Side-chain swaps in a nanobody against adenosylcobinamide kinase

Target, adenosylcobinamide kinase from Bacillaceae: MHFILGGAFNGKHEWVKKEYDHLTWYSAYKKDSLPEKLPGDKVIAIEGIERWIREYILENEQIDAVCERFQKRIDTWMEWEQETNGTVVVIGTEVGKGIVPMNEQDRSFRDACGYIYQYLTEKAAIVDQIWYGIPQRLKEELT

Starting nanobody, numbered sequentially along the chain: EVQLVESGGGVVQPGGSLRLSCVASRIDYRLPLTAWYRQTPGNQRDWLATIISSGKAYYADSVKGRFTVSRDNAKNTVYLQMNSLRPEDTALYYCRDIISGYWGQGTLVTVSS

A model of the two together, with the target as the first chain:
């Protein structure tokens, strides 16, 4: 699993597109559902993880329930990689930049992203941050 | 807005040790995903280590065995323990909150005799 982070408009989508051939895309920005059963493709890109997190928080789901949902889904994607020898690329946007949370939902969203992003960092073999189109490694576990 | 403050930089002889600190300005923000970087003049910032809230840590090969990242959740502080320092470790050291994308101002480490 490859976890990609970066600010909005920092070139994450284009960088991933150049890094991998023949990607199948799921995007929260295109109103896709959070994918569960992945197709038999070699590389699956899952874009806008923070958008799905926000959607569940706005539906008044508890932080613990949201985190458990995403952890279970991430584990399902890890199992798919083992079964198919494919690669899942998860793309998330930096959150909370320059803004003090004004209400409970915004604070819950930031905190949920924190819990889920650290879980992704723990589970992914490679973590990169895209900063103005330039990748910076955050984790690498070479075998 | 979350502000990060690095401290603990200074001048040290080769083979010496320093401990850097990174503290968030907001007590209600726990630093769930923090990384350390360093920068020499004319170069990009190099990743050193990453730590999550549980205390699990990940290191660049260049610093494995010499540097240890840790955290004190009660103090809302992340540390970088640097041992067996070499002249090539001379750099400006930064912490970053990965969730928000904010950097600290940096703290200078100079390793020279």
């Amino acid at each position: 699993m490859h976890f990609i982070l970066g600010g909005a408009f920092n070139g994450k989508h284009e960088w991933v597109k150049k890094e991998y051939d023949h990607l199948t895309w799921y995007s929260a920005y295109k109103k896709d559902s959070l994918p569960e059963k992945l197709p038999g493709d070699k590389v699956i890109a899952i874009e806008g993880i923070e958008r799905w997190i926000r959607e569940y928080i706005l539906e008044n789901e508890q932080i613990d329930a949201v985190c458990e949902r995403f952890q279970k889904r991430i584990d399902t994607w890890m199992e798919w990689e083992q079964e198919t020898n494919g690669t899942v690329v998860v793309i998330g946007t930096e959150v909370g930049k320059g803004i003090v949370p004004m209400n409970e939902q915004d604070r819950s969203f930031r905190d949920a992203c924190g819990y889920i992003y650290q879980y992704l960092t723990e589970k992914a073999a490679i973590v990169d941050q895209i900063w103005y189109g330039i990748p910076q490694r955050l984790k690498e576990e070479l075998t | 807005e979350v502000q990060l403050v690095e401290s603990g930089g200074g001048v040290v002889q080769p083979g010496g040790s320093l401990r850097l600190s990174c503290v968030a300005s907001r007590i209600d923000y726990r630093l769930p995903l923090t990384a350390w970087y360093r920068q020499t003049p004319g170069n990009q910032r190099d990743w050193l280590a990453t730590i999550i809230s549980s205390g699990k840590a990940y290191y660049a090969d260049s610093v494995k065995g010499r540097f240890t990242v840790s955290r004190d959740n009660a103090k809302n502080t992340v540390y970088l323990q640097m041992n067996s320092l070499r002249p090539e470790d001379t750099a400006l050291y930064y912490c970053r909150d990965i969730i928000s994308g904010y950097w600290g101002q940096g703290t200078l480490v100079t390793v020279s005799s």

All structures and binding outcomes here are predictions from modeled interfaces, not measurements.

1. Q: The binder's Ile52 (CDR2) rests against target Gln118, Thr121 and Glu122. Its Ile99 (CDR3) touches target Gly114 and Tyr117 and pairs backbones with Val95. How do Ile52 to His and Ile99 to Val fare together? A: The pair ranks far worse, and the start remains the running best. No reliable binding pose emerges, so neither swap can be singled out.

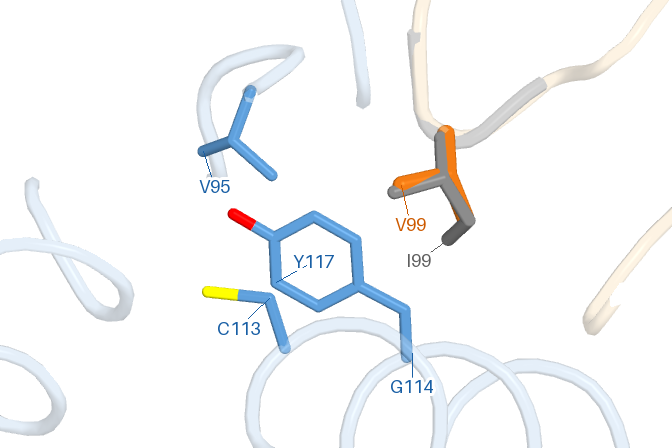
Ile99 to Val, overlaid on the earlier pose near Val95, Gly114 and Tyr117, with the old side chain gray, the new orange and target residues blue. Throughout, dashed lines are the polar contacts of just the one model drawn; the discussion ignores those that don't recur across predictions.

2. Q: In CDR1, Pro32 touches target Gly114. What does Pro32 to Tyr do? A: It ranks far better and becomes the running best. The ring meets target Arg110, Asp111, Gly114 and Tyr115, with a hydrogen bond to Asp111, while binder Arg30 gains hydrogen bonds to Arg110 and Tyr115. Glycine's missing side chain probably leaves room for a ring to lie along this helix.

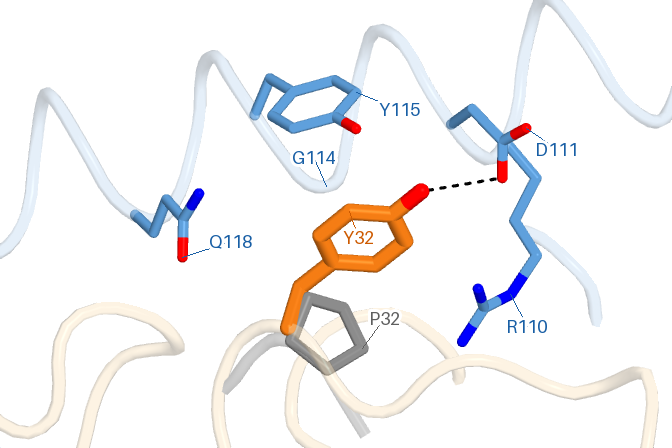
Pro32 to Tyr beside target Arg110, Asp111, Gly114 and Tyr115.

3. Q: Binder Ser53 (CDR2) hydrogen-bonds to target Gln118, and binder Tyr102 (CDR3) touches target Lys97. What follows from Ser53 to Tyr with Tyr102 to Arg? A: This design ranks better, and both swaps carry forward. Tyr53 trades the hydrogen bonding for contact with target Tyr115 and Gln118, and Arg102 reaches target Lys97 and Gly98. Broader coverage may help, but the credit cannot be divided.

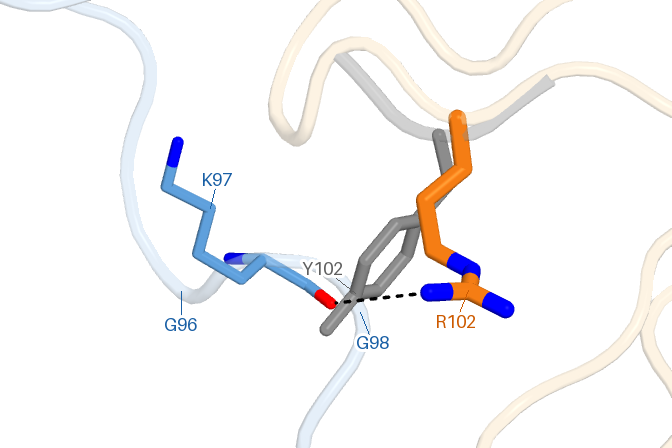
Tyr102 to Arg beside target Gly96, Lys97 and Gly98.

4. Q: Arg30 in CDR1 hydrogen-bonds to target Tyr115. What about Arg30 to Leu? A: The ranking is about the same, so Arg30 stays. Leucine loses that bond, though its backbone bonds to target Arg110 in place of binder Asp28's. The bond to Tyr115 seems dispensable.

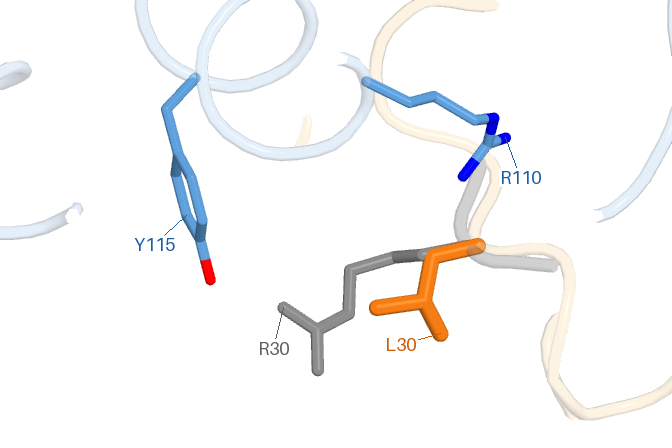
Arg30 to Leu beside target Arg110 and Tyr115.

5. Q: Ile98 in CDR3 leans on target Leu138. How does Ile98 to Gly compare? A: It ranks better and takes over as the running best. The glycine's backbone hydrogen-bonds to target Gln129. Binder Leu33 and Ala35 now reach Leu138, and framework Tyr37 bonds to the backbone of target Arg137, although binder Val2 and Tyr29 lose target Gly98. Removing bulk probably lets the nanobody settle closer to the Leu138 strand.

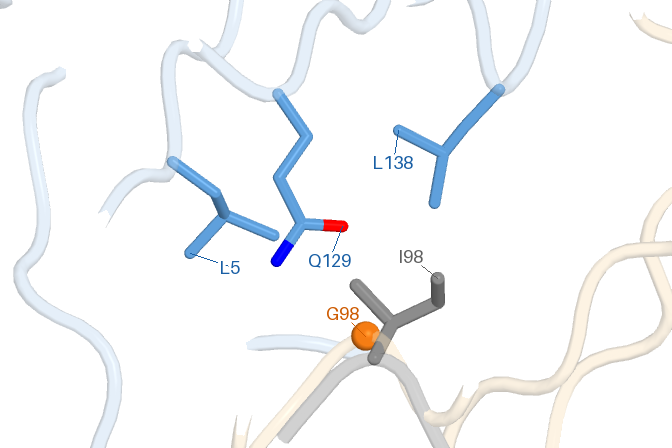
Ile98 to Gly beside target Leu5, Gln129 and Leu138.

6. Q: CDR1's Arg26 touches target Val100. What is the effect of Arg26 to His? A: The design ranks about level, and the swap is dropped. Histidine keeps the Val100 contact, and binder Val2 and Tyr29 regain target Gly98, which apparently counts for little.

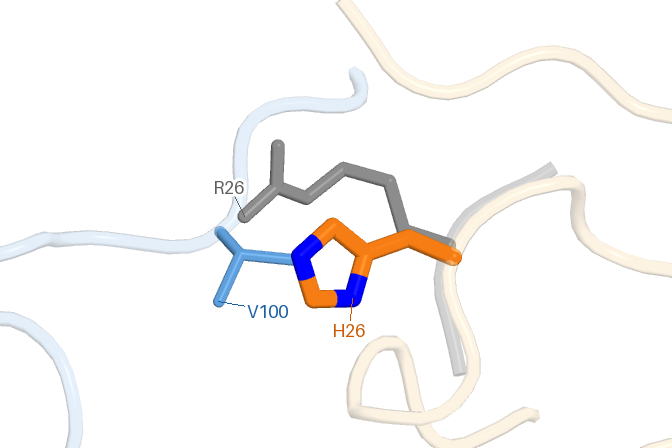
Arg26 to His beside target Val100.

7. Q: Ser54 in CDR2 only grazes target Gln118 and Glu122. Where does Ser54 to Asn rank? A: About even with the running best, which stands. Asparagine adds a hydrogen bond to Glu122, but at the interface's edge such a bond may merely replace one to water.

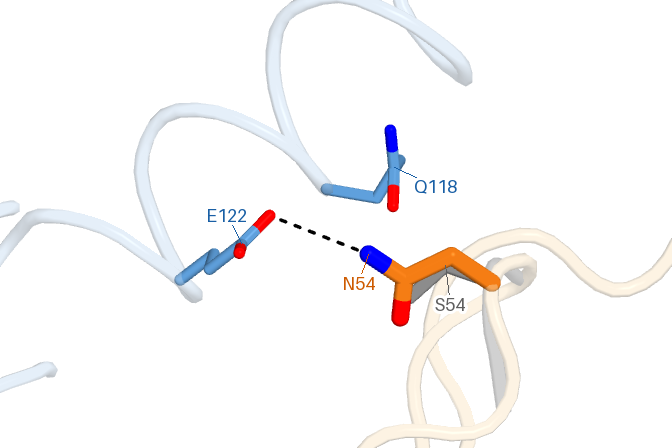
Ser54 to Asn beside target Gln118 and Glu122.

8. Q: Binder Arg26 still rests on target Val100. How does Arg26 to Lys fare? A: The ranking hardly moves, and arginine is retained. Lysine leaves Val100 and sits near the like charge of target Arg110. Together with trial 6, this suggests a tolerant position.

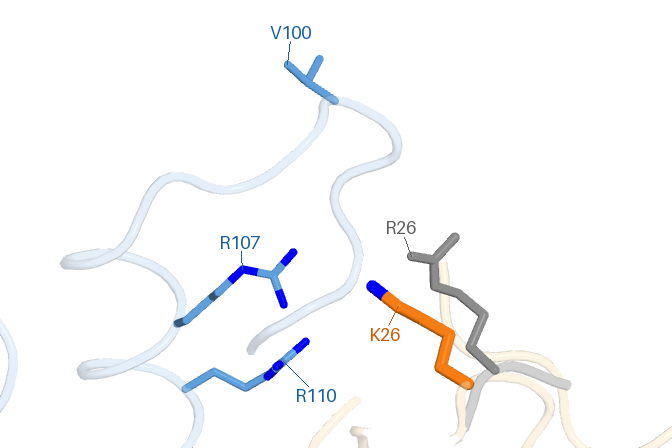
Arg26 to Lys beside target Val100, Arg107 and Arg110.

9. Q: In CDR1, Tyr29 lies against target Arg110, and Leu33 against target Thr121 and Leu138. What comes of Tyr29 to Glu with Leu33 to Phe? A: The result ranks far worse, and neither swap is kept. Glu29 forms a salt bridge with Arg110. Phe33 touches target Leu5, Tyr117, Gln118 and Leu138, while binder Ala35 loses Leu138. The phenylalanine may crowd this spot, or the tyrosine ring may be missed; this trial cannot separate the two.

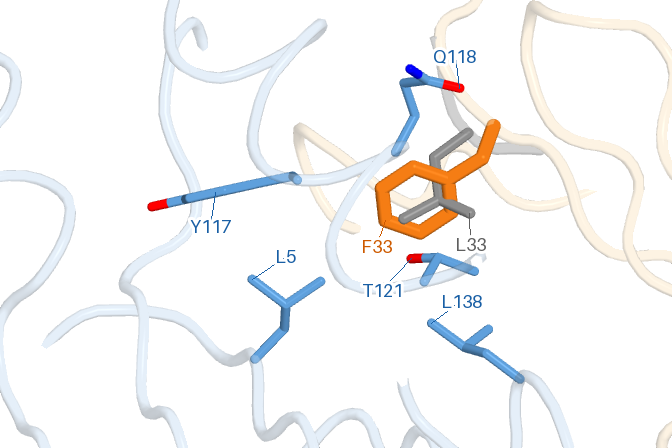
Leu33 to Phe beside target Leu5, Tyr117, Gln118, Thr121 and Leu138.

10. Q: Binder Ser54 makes only glancing contact with target Gln118 and Glu122. What does Ser54 to Gly do? A: It ranks about the same, so serine remains. The glycine's backbone hydrogen-bonds to Gln118. As in trial 7, the side chain here seems to matter little.

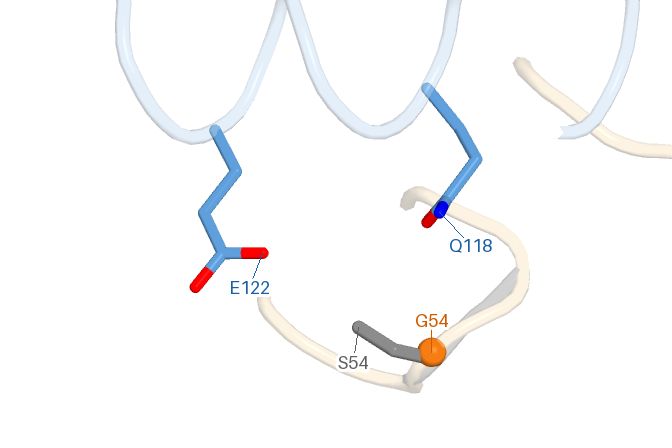
Ser54 to Gly beside target Gln118 and Glu122.

11. Q: Binder Arg30 retains its hydrogen bond to target Tyr115. How does Arg30 to Ile compare? A: The two rank roughly alike, leaving the running best unchanged. Isoleucine just brushes target Asp111, further evidence that the arginine's bond is optional.

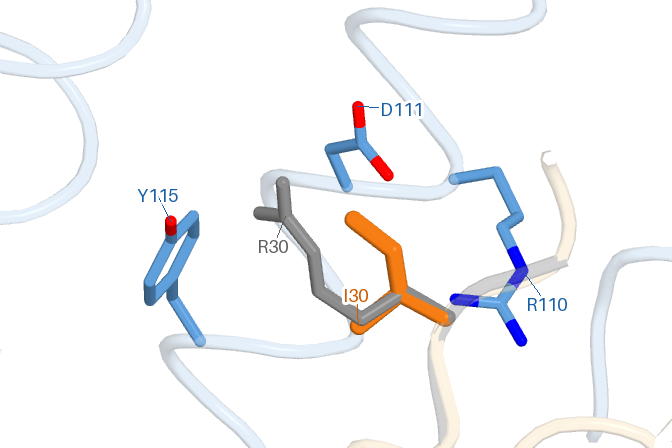
Arg30 to Ile beside target Arg110, Asp111 and Tyr115.

12. Q: Binder Tyr32 covers target Asp111, Gly114 and Tyr115 and hydrogen-bonds to Asp111. What happens with Tyr32 to Phe? A: The ranking holds about steady, and tyrosine stays. Phenylalanine covers the same residues without the hydrogen bond, so the gain in trial 2 likely owes more to the ring than to its hydroxyl.

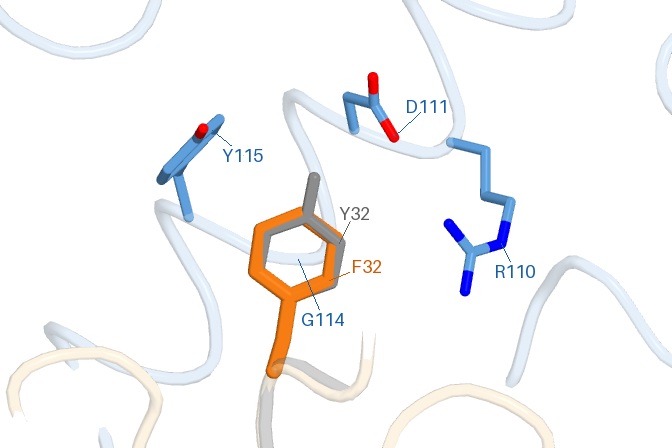
Tyr32 to Phe beside target Arg110, Asp111, Gly114 and Tyr115.

13. Q: Ser100 in CDR3 skims the target loop from Glu94 to Lys97. What about Ser100 to His? A: This variant ranks worse and is set aside. Histidine presses on target Gly96, Lys97 and Arg110, but binder Leu33 and Ala35 lose target Leu138. The larger side chain may prop the nanobody away from that strand.

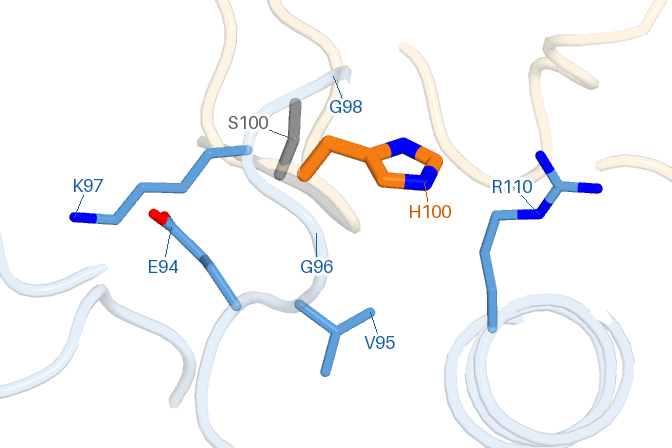
Ser100 to His beside target Glu94, Val95, Gly96, Lys97 and Arg110.

14. Q: Binder Ile52 spans target Gln118, Thr121 and Glu122. How does Ile52 to Asn fare? A: It ranks far worse, so isoleucine is kept. Asparagine touches only Gln118. Binder Tyr53 gains a backbone bond to Gln118 but loses its packing, and binder Leu33 leaves target Leu138. This helix face probably needs a nonpolar partner, which would also fit trial 1.

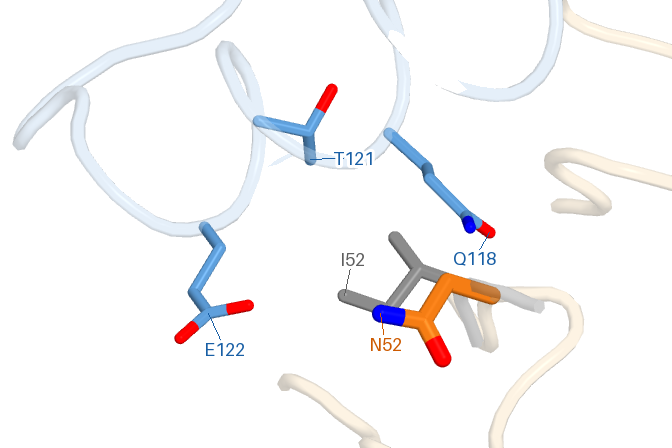
Ile52 to Asn beside target Gln118, Thr121 and Glu122.

15. Q: Lys56 in CDR2 lies against target Glu122 and forms a salt bridge with it. What does Lys56 to Leu do? A: It ranks about equal, and the running best stands. Leucine keeps the contact without the charge, suggesting that the salt bridge adds little.

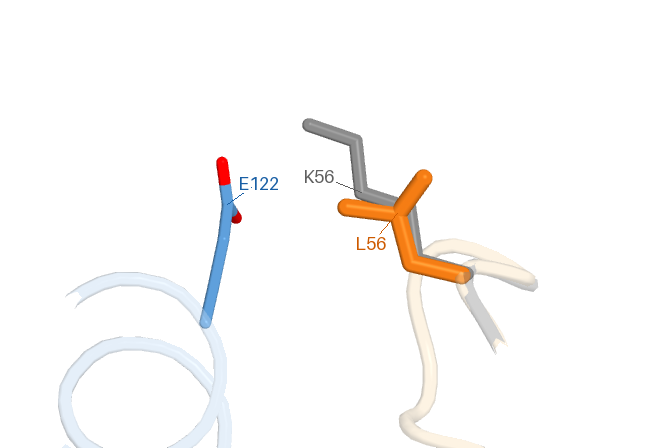
Lys56 to Leu beside target Glu122.

The best design overall comes from trial 5 and carries Pro32 to Tyr, Ser53 to Tyr, Ile98 to Gly and Tyr102 to Arg. It ranks far better than the start, with a confidently predicted interface.

Final nanobody: EVQLVESGGGVVQPGGSLRLSCVASRIDYRLYLTAWYRQTPGNQRDWLATIIYSGKAYYADSVKGRFTVSRDNAKNTVYLQMNSLRPEDTALYYCRDGISGRWGQGTLVTVSS

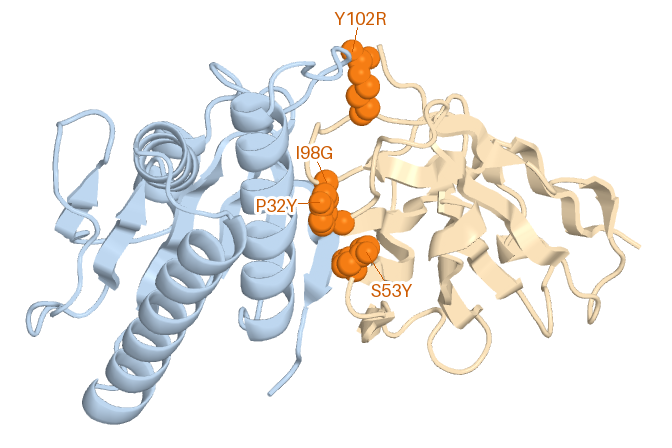
The final complex, with the target pale blue, the binder pale orange and the changed side chains as orange spheres.

Along the target helix from Arg110 to Glu122, the predictions favor an aromatic ring at binder position 32 and nonpolar isoleucine at 52. They favor glycine at 98, with binder Leu33 and Ala35 against target Leu138, and a small residue at 100. Tyr53 and Arg102 are supported only as a pair. Binder Trp47, Thr50, Arg96 and Ile99 also contact the target, but none is tested alone.

The predictions disfavor a polar residue at binder position 52, extra bulk at 100, and Glu29 combined with Phe33. Positions 26, 30, 54 and 56 tolerate every swap tried. For modeled binding to this target, a close fit appears to matter more than an extra hydrogen bond or salt bridge.